Side-chain swaps in a nanobody against a peptidoglycan-binding protein

The target was a peptidoglycan-binding protein: MATVKFFLGIVCLALAGSDSLPGGDSINLRQDPALADRKRLLQVAEKELGVRERSGKNDGPRVAGYLSYVNVPEGSAWCAAFVSWVFGQAGYPVPRTAWSPALFPLSKRTKDIRPGIVFGIYFSHLKRIAHCGFAERSDGDWLITIEGNTNPAGSREGDGVYRKRRHLKAVKYFADWAKRKGVEDEN

The starting nanobody, numbered sequentially like the target, was: QVQLVESGGGVVQPGRSLRLSCAASGFIIEFELMGWYRQAPGKQRELVASIDSDGSSTNYADSVKGRFTISRDNSKNTMYLQMNSLKPEDTAVYYCARIFFPAEGSSEPEYYWGQGTQVTVSS

This is the structural model for those sequences.
Amino acid sequence: MATVKFFLGIVCLALAGSDSLPGGDSINLRQDPALADRKRLLQVAEKELGVRERSGKNDGPRVAGYLSYVNVPEGSAWCAAFVSWVFGQAGYPVPRTAWSPALFPLSKRTKDIRPGIVFGIYFSHLKRIAHCGFAERSDGDWLITIEGNTNPAGSREGDGVYRKRRHLKAVKYFADWAKRKGVEDEN
Amino acid sequence: QVQLVESGGGVVQPGRSLRLSCAASGFIIEFELMGWYRQAPGKQRELVASIDSDGSSTNYADSVKGRFTISRDNSKNTMYLQMNSLKPEDTAVYYCARIFFPAEGSSEPEYYWGQGTQVTVSS
């Protein structure tokens, strides 16, 4: 039996650095009812770390798999395809798009950075979101990410799936797709 | 698997209206950049209007601004072009398109095209 004992409001100030209580999972679910889903998304994404393009032309068997999931040819830009594919593997029917701006509809936008939130980078010369990936966590002014169609140096061309660090000011939008249909806070 | 099927073309007199439809299958129109293009005889295919995934970010060719309106119905997976105040120079085959980019950060799009629908504006 998991007994929740830290649910007393009286001790909020005294809980700095406090131990987990029995049933601590129930508090996490109230603050973030999709926490388990967010962890699943990141676990799927983490398994793809190390995927590389075969020739540097948005190609290769795994990259082609991401692109096929969103119905565009191998050779296409694949950051949004990677994000969509990860959601699909985790059991979400949406998002499913090759178009990175589509990951940030107003209804999904958030400023609350949580594990598994999608981030987007605005390219001023294109006047749109043109890159995206998953946020794992923030660390001060920095975002720790997992991304497809990128590289360790942050150059214009990407060749794989990498864990990276990006300054928060470089990110235009965050979107929360992790809520399951019919799994909402007591609406 | 990606298919785009236009309908609603026809022959109309100047000043009249037509509404074109583009029924999409094999992808979710809501999540894509979509557009209407047209090609008059002897001319290159040109952008008429585009609509982004948010449904409100639109772009129009100067020649059609104020007369044409692009829209979509996500529940029917269908895009529309309302064409008002039609002129003889609007005569063309109209194509709907799914627009995608082969390289990240590229400004060079690629397309899935529909079959086209003829619009003829003549007295």
């Amino acid at each position: 039996m998991a007994t929740v004992k830290f649910f007393l409001g009286i001790v909020c100030l005294a809980l700095a650095g406090s131990d987990s209580l029995p049933g601590g999972d129930s508090i996490n679910l109230r603050q973030d009812p999709a926490l388990a889903d967010r962890k699943r998304l990141l676990q799927v994404a983490e398994k793809e770390l190390g995927v590389r393009e075969r020739s540097g032309k948005n190609d290769g068997p795994r990259v082609a798999g991401y692109l096929s999931y969103v119905n565009v040819p191998e050779g296409s830009a694949w950051c949004a395809a990677f994000v969509s594919w990860v959601f699909g593997q985790a059991g979400y029917p949406v998002p499913r798009t090759a178009w990175s701006p589509a990951l940030f509809p107003l209804s999904k936008r958030t400023k609350d950075i949580r594990p598994g939130i999608v981030f987007g980078i605005y390219f001023s010369h294109l006047k749109r979101i043109a890159h995206c990936g998953f946020a794992e966590r923030s660390d001060g002014d920095w975002l720790i990410t997992i991304e497809g169609n990128t590289n360790p140096a942050g150059s214009r061309e990407g060749d794989g799936v990498y864990r990276k660090r990006r300054h928060l000011k470089a990110v235009k939008y965050f979107a929360d797709w992790a809520k399951r249909k019919g799994v909402e806070d007591e609406n | 698997q990606v298919q785009l099927v236009e309908s609603g073309g026809g022959v109309v007199q100047p000043g009249r209206s037509l509404r074109l439809s583009c029924a999409a299958s094999g992808f979710i129109i809501e999540f894509e950049l979509m557009g209407w293009y047209r090609q008059a005889p002897g001319k290159q295919r040109e952008l008429v209007a585009s609509i982004d995934s948010d449904g409100s970010s639109t772009n129009y060719a100067d020649s059609v601004k104020g007369r044409f309106t692009i829209s979509r119905d996500n529940s029917k997976n269908t895009m529309y072009l309302q064409m008002n105040s039609l002129k003889p120079e609007d005569t063309a085959v109209y194509y709907c398109a799914r627009i995608f980019f082969p390289a990240e950060g590229s400004s060079e799009p690629e397309y899935y095209w529909g079959q086209g629908t003829q619009v003829t504006v003549s007295s």

All structures and binding effects described here were computed, and none was tested by experiment.

Once the binder carried threonine in place of Phe31, alanine in place of Arg98 and tryptophan in place of Pro102, predicted affinity was far lower than for the starting design, which remained the baseline. Phe31 had rested against target Val94 and Trp177, Arg98 had hydrogen-bonded to the backbone of target Val70 and Asn71, and the Pro102 backbone had bonded to target Asn58 and Ala77. The variant could not be placed reliably on the target, and no single swap could be blamed.

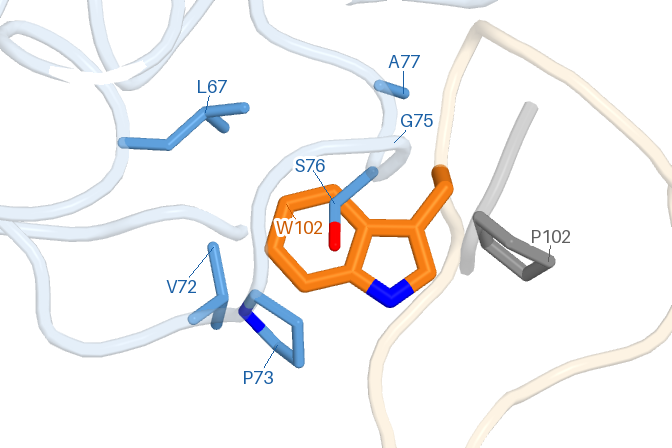
Tryptophan in place of Pro102, overlaid on the baseline pose near target Gly75, Ser76 and Ala77, with the old side chain gray, the new one orange and target residues blue. Throughout, dashed lines are the polar contacts of just the one model drawn; a bond that most other predictions lack is treated as absent in the text.

After proline was put in place of Ser107 in CDR3, the binder was predicted to bind far more loosely. The serine had only grazed target Leu126, so lost contacts hardly explained why no dependable binding position remained. Proline restricts the backbone and may have distorted the loop.

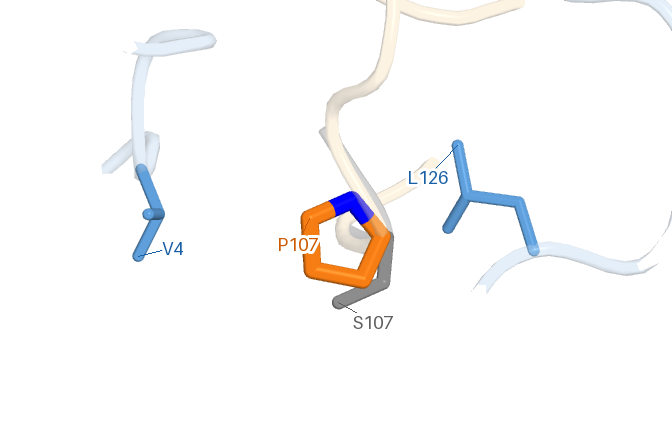
Proline in place of Ser107, with target Val4 and Leu126.

The next variant had tyrosine in place of Phe101, serine in place of Ala103 and serine in place of Glu108. Predicted affinity improved greatly, and all three CDR3 swaps entered the baseline. Tyr101 kept the backbone hydrogen bond with target Ala77 and the packing against target Trp99, and also reached target Arg128. Ser103 added a faint contact with target Glu157 to those with Asn58 and Ala77, while position 108 had no lasting contact before or after. This comparison alone could not divide the credit.

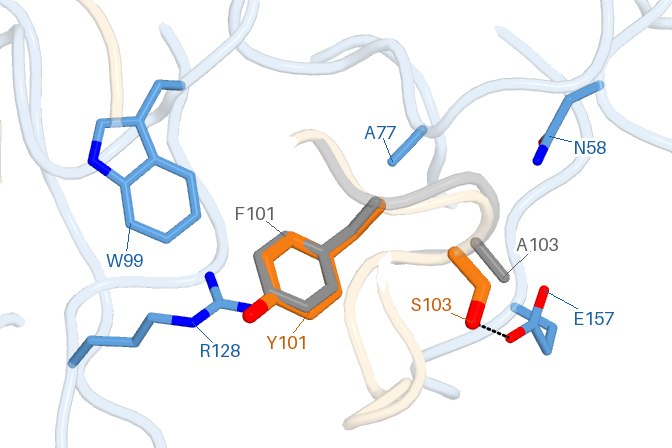
Tyrosine in place of Phe101 and serine in place of Ala103, with target Asn58, Ala77, Trp99, Arg128 and Glu157.

When tryptophan was introduced in place of Ile28, histidine in place of Leu33 and leucine in place of Tyr112, the computed verdict was impaired binding. Tyr112 had hydrogen-bonded to the backbone of target Asn71 and lain against Val72 and Pro73, whereas leucine, shorter and without a hydroxyl, held none of these contacts. His33 still met target Trp99, and Trp28 lost a marginal contact with target Val94. Elsewhere, binder Val2 gained packing against target Asn71, and binder Glu32 lost packing against target Thr97. Removing the tyrosine was a plausible cause, though not an isolated one.

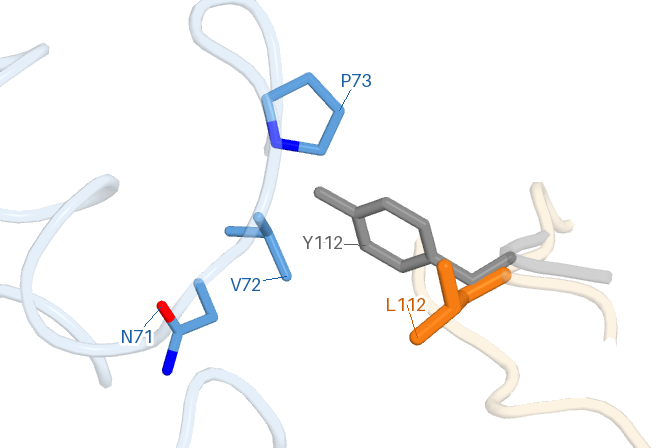
Leucine in place of Tyr112, with target Asn71, Val72 and Pro73.

For the variant with serine in place of Arg98, modelled binding was far worse. No convincing complex emerged, probably because serine was too short to replace the arginine's hydrogen bonds to the backbone of target Val70 and Asn71. The same reasoning fitted the earlier variant with alanine here.

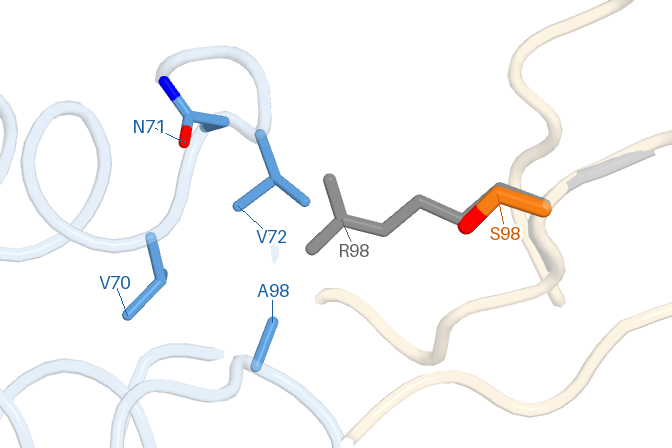
Serine in place of Arg98, overlaid on the baseline pose near target Val70, Asn71 and Val72.

Once phenylalanine was back in place of Tyr101, predicted affinity was higher, and this variant became the baseline. The ring still lay against target Trp99 and the backbone still bonded to target Ala77, although the contact with target Arg128 disappeared. That contact was apparently dispensable, and the earlier large gain probably came from Ser103, Ser108 or both.

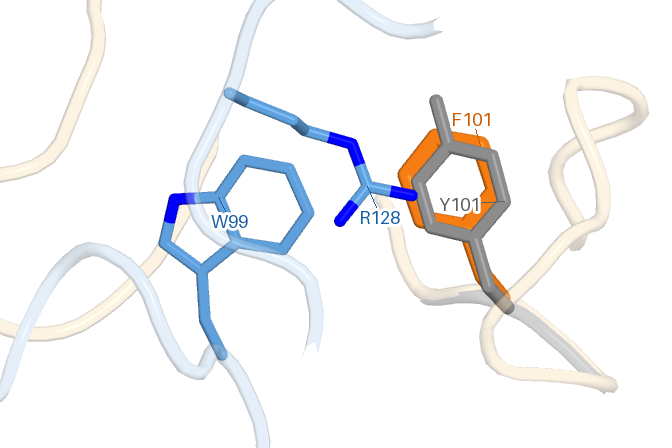
Phenylalanine in place of Tyr101, with target Trp99 and Arg128.

After threonine was put in place of Phe101, the binder was expected to bind much more loosely. Its position on the target became uncertain. A small, branched side chain presumably could not cover the broad indole of target Trp99 as either aromatic ring had.

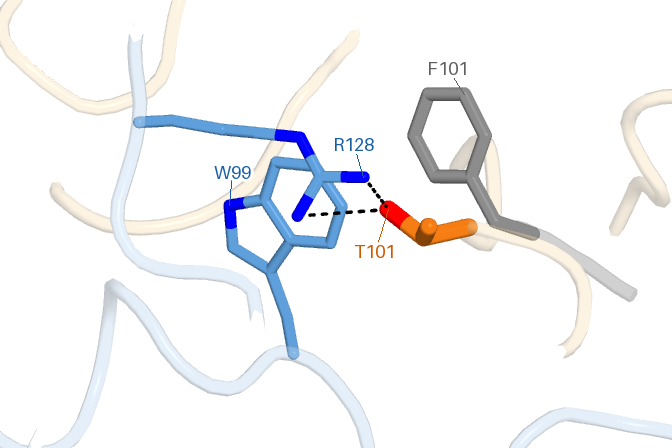
Threonine in place of Phe101, with target Trp99 and Arg128.

Serine in place of Glu104 came next, and predicted affinity worsened. The glutamate had fitted against target Cys79, His131 and Asn149 and hydrogen-bonded to His131. Serine made only a hydrogen bond to Asn149, and binder Glu32 again lost its packing against target Thr97. The site seemed to reward the reach and carboxylate of glutamate over polarity alone.

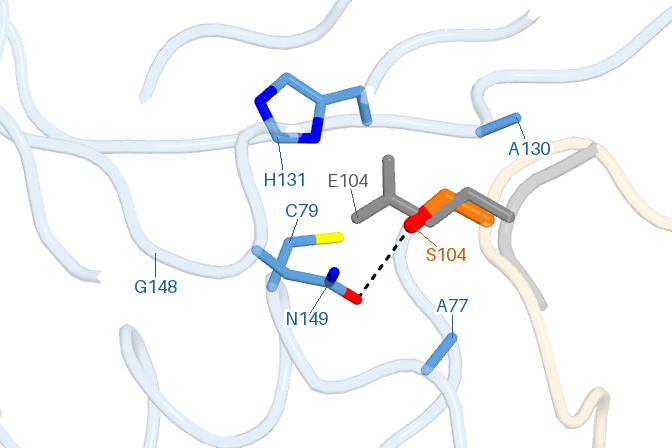
Serine in place of Glu104, with target Cys79, His131 and Asn149.

With isoleucine in place of Leu33 and arginine in place of Ser53, the prediction was severely impaired binding. Leu33 had touched target Trp99, and Ser53, in CDR2, had sat against Ala102 in a target helix. The variant gave no trustworthy arrangement to inspect. Arginine may have crowded the helix, or isoleucine's different branching may have fitted the tryptophan poorly.

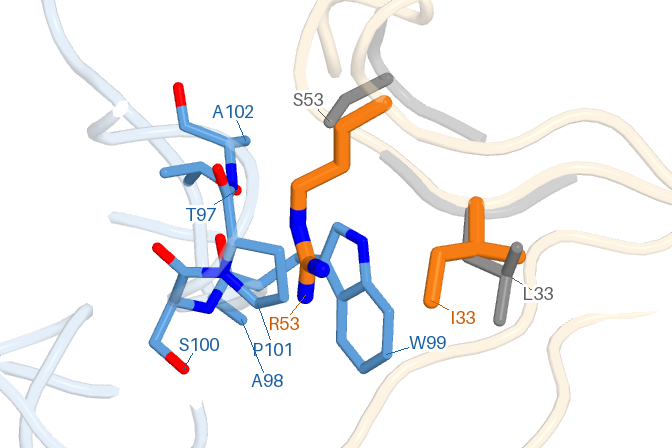
Arginine in place of Ser53 and isoleucine in place of Leu33, overlaid on the baseline pose near target Trp99, Pro101 and Ala102.

For the variant with lysine in place of Pro102, modelled binding was better, and the swap joined the baseline. The backbone hydrogen bond to target Asn58 persisted, but the one to target Ala77 dropped out, as did the packing of binder Phe31 against target Thr97. The contacts therefore did not explain the gain.

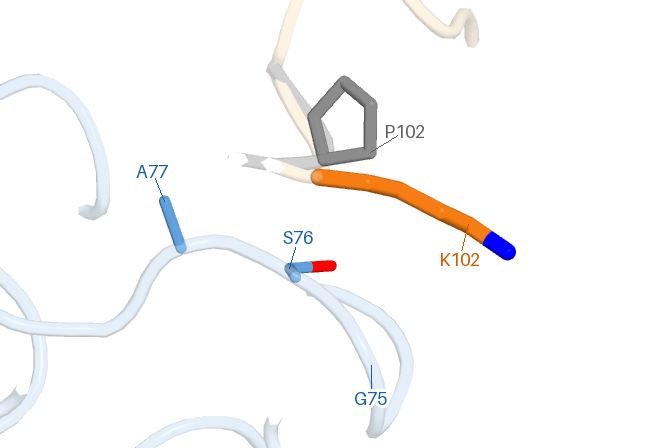
Lysine in place of Pro102, with target Gly75, Ser76 and Ala77.

Once the sequence held aspartate in place of Glu32, threonine in place of Ser53 and serine in place of Phe100, predicted affinity was far lower. Glu32 had hydrogen-bonded to target Thr97 and the backbone of target Ala98, Ser53 had adjoined target Ala102, and Phe100 had covered target Val72, Pro73 and Ser76. No reliable complex was obtained. A shorter acid, an added methyl group and a missing ring could each have contributed.

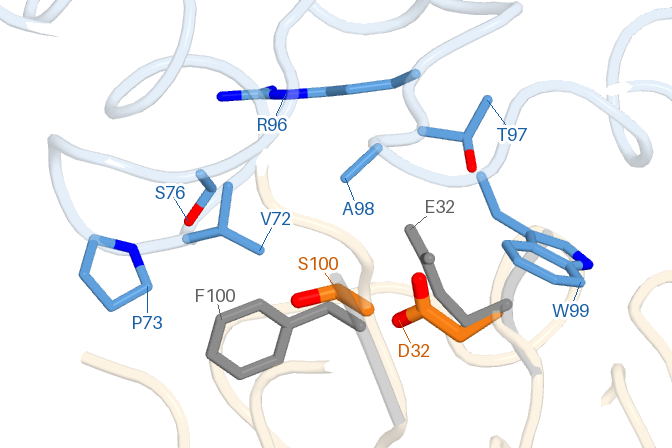
Aspartate in place of Glu32 and serine in place of Phe100, overlaid on the baseline pose near target Val72, Pro73, Thr97 and Ala98.

After serine was put in place of Leu33, alanine in place of Ser53 and alanine in place of Tyr112, far looser binding was predicted. The binder could not be positioned with confidence. All three side chains had shrunk, which probably removed packing against target Trp99, Ala102, Val72 and Pro73, along with the tyrosine's hydrogen bond to target Asn71.

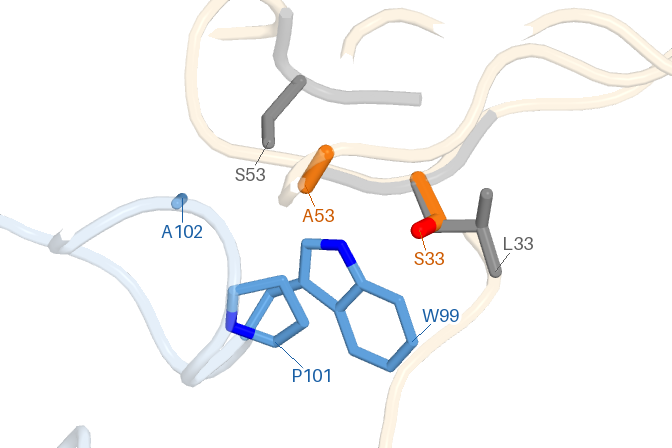
Alanine in place of Ser53 and serine in place of Leu33, overlaid on the baseline pose near target Trp99, Pro101 and Ala102.

Another variant paired serine in place of Glu30 with tyrosine in place of Phe101. Predicted affinity improved, and both swaps were carried forward. Neither residue at position 30 held a stable target contact, and Tyr101 met target Ala77 and Trp99 just as phenylalanine had. Binder Phe31, however, gained packing against target Pro95, Arg96 and Thr97. Since phenylalanine had earlier outranked tyrosine, Ser30 may have helped by letting its neighbor settle closer, although tyrosine might also have behaved differently beside Lys102.

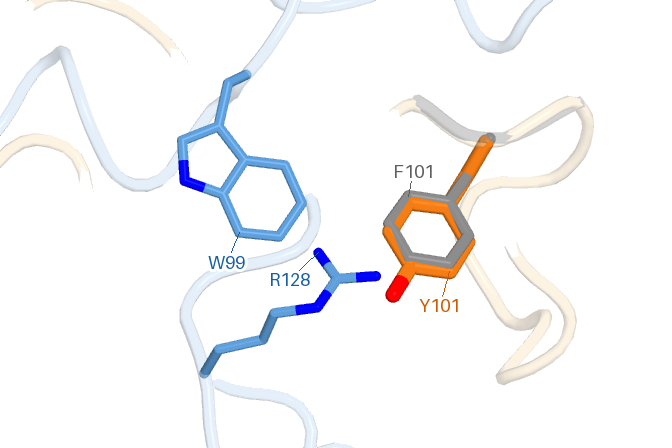
Tyrosine in place of Phe101, with target Trp99 and Arg128.

When phenylalanine was introduced in place of Lys102, the computed verdict was essentially no change in binding, and lysine stayed. In this baseline the Lys102 backbone bonded to both Asn58 and Ala77 of the target. Phenylalanine kept those bonds and added packing against target Gly75 and Ser76 without evident benefit, suggesting that this position worked mainly through its backbone.

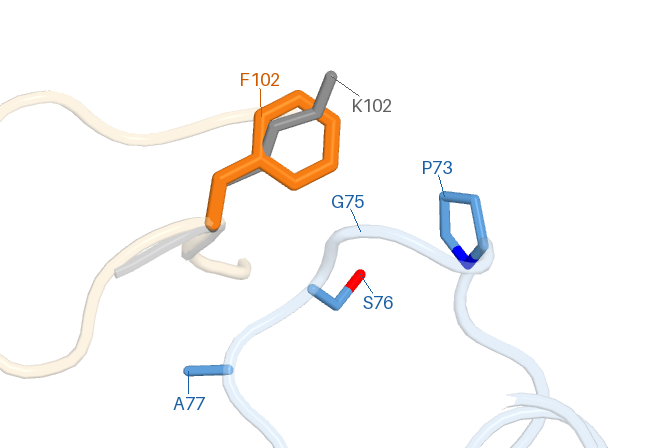
Phenylalanine in place of Lys102, with target Pro73, Gly75, Ser76 and Ala77.

For the variant with leucine in place of Glu32, glycine in place of Lys102 and threonine in place of Glu104, modelled binding was far worse. No well-defined complex remained. The swaps removed the carboxylates that had bonded to target Thr97, Ala98 and His131, and glycine may have loosened CDR3, but these effects could not be separated.

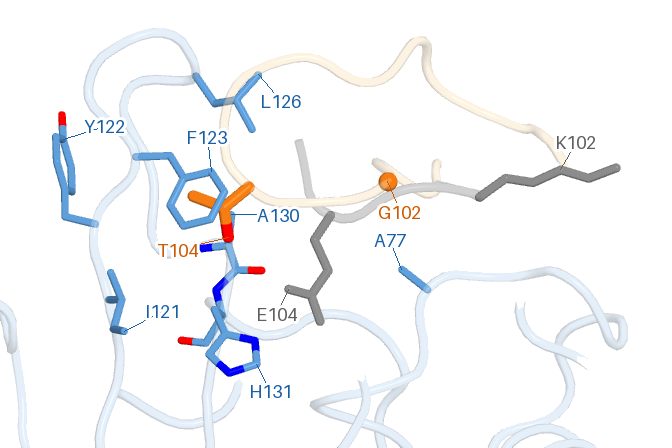
Threonine in place of Glu104 and glycine in place of Lys102, overlaid on the baseline pose near target Ala77, Phe123 and His131.

The best design overall differed from the start by Ser30, Tyr101, Lys102, Ser103 and Ser108, and was predicted to bind far better. Its sequence was: QVQLVESGGGVVQPGRSLRLSCAASGFIISFELMGWYRQAPGKQRELVASIDSDGSSTNYADSVKGRFTISRDNSKNTMYLQMNSLKPEDTAVYYCARIFYKSEGSSSPEYYWGQGTQVTVSS

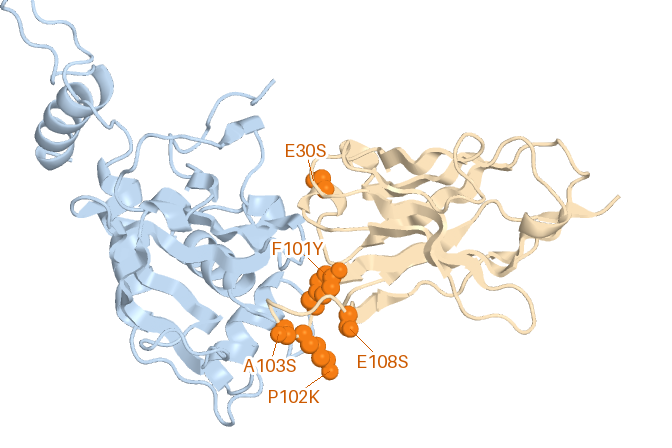
The whole final complex, with the target pale blue, the binder pale orange and the side chains that differ from the start as orange spheres.

Taken together, the predictions favored a binder with a long hydrogen-bond donor, Arg98, reaching the backbone of target Val70 and Asn71, an aromatic ring at position 101 against target Trp99, and a long acid, Glu104, at target His131. Single swaps supported each of these. Combined swaps suggested, less firmly, keeping aromatic Phe100 and Tyr112 over target Val72 and Pro73, Phe31 and Glu32 along the target loop around Thr97, hydrophobic Leu33 on target Trp99, and small Ser53 beside target Ala102. Binder position 102 accepted lysine or phenylalanine, and serines at 30, 103 and 108 accompanied predicted gains despite little direct contact. The predictions disfavored shortening the side chains that carried the interface, removing their aromatic rings, and placing proline at position 107.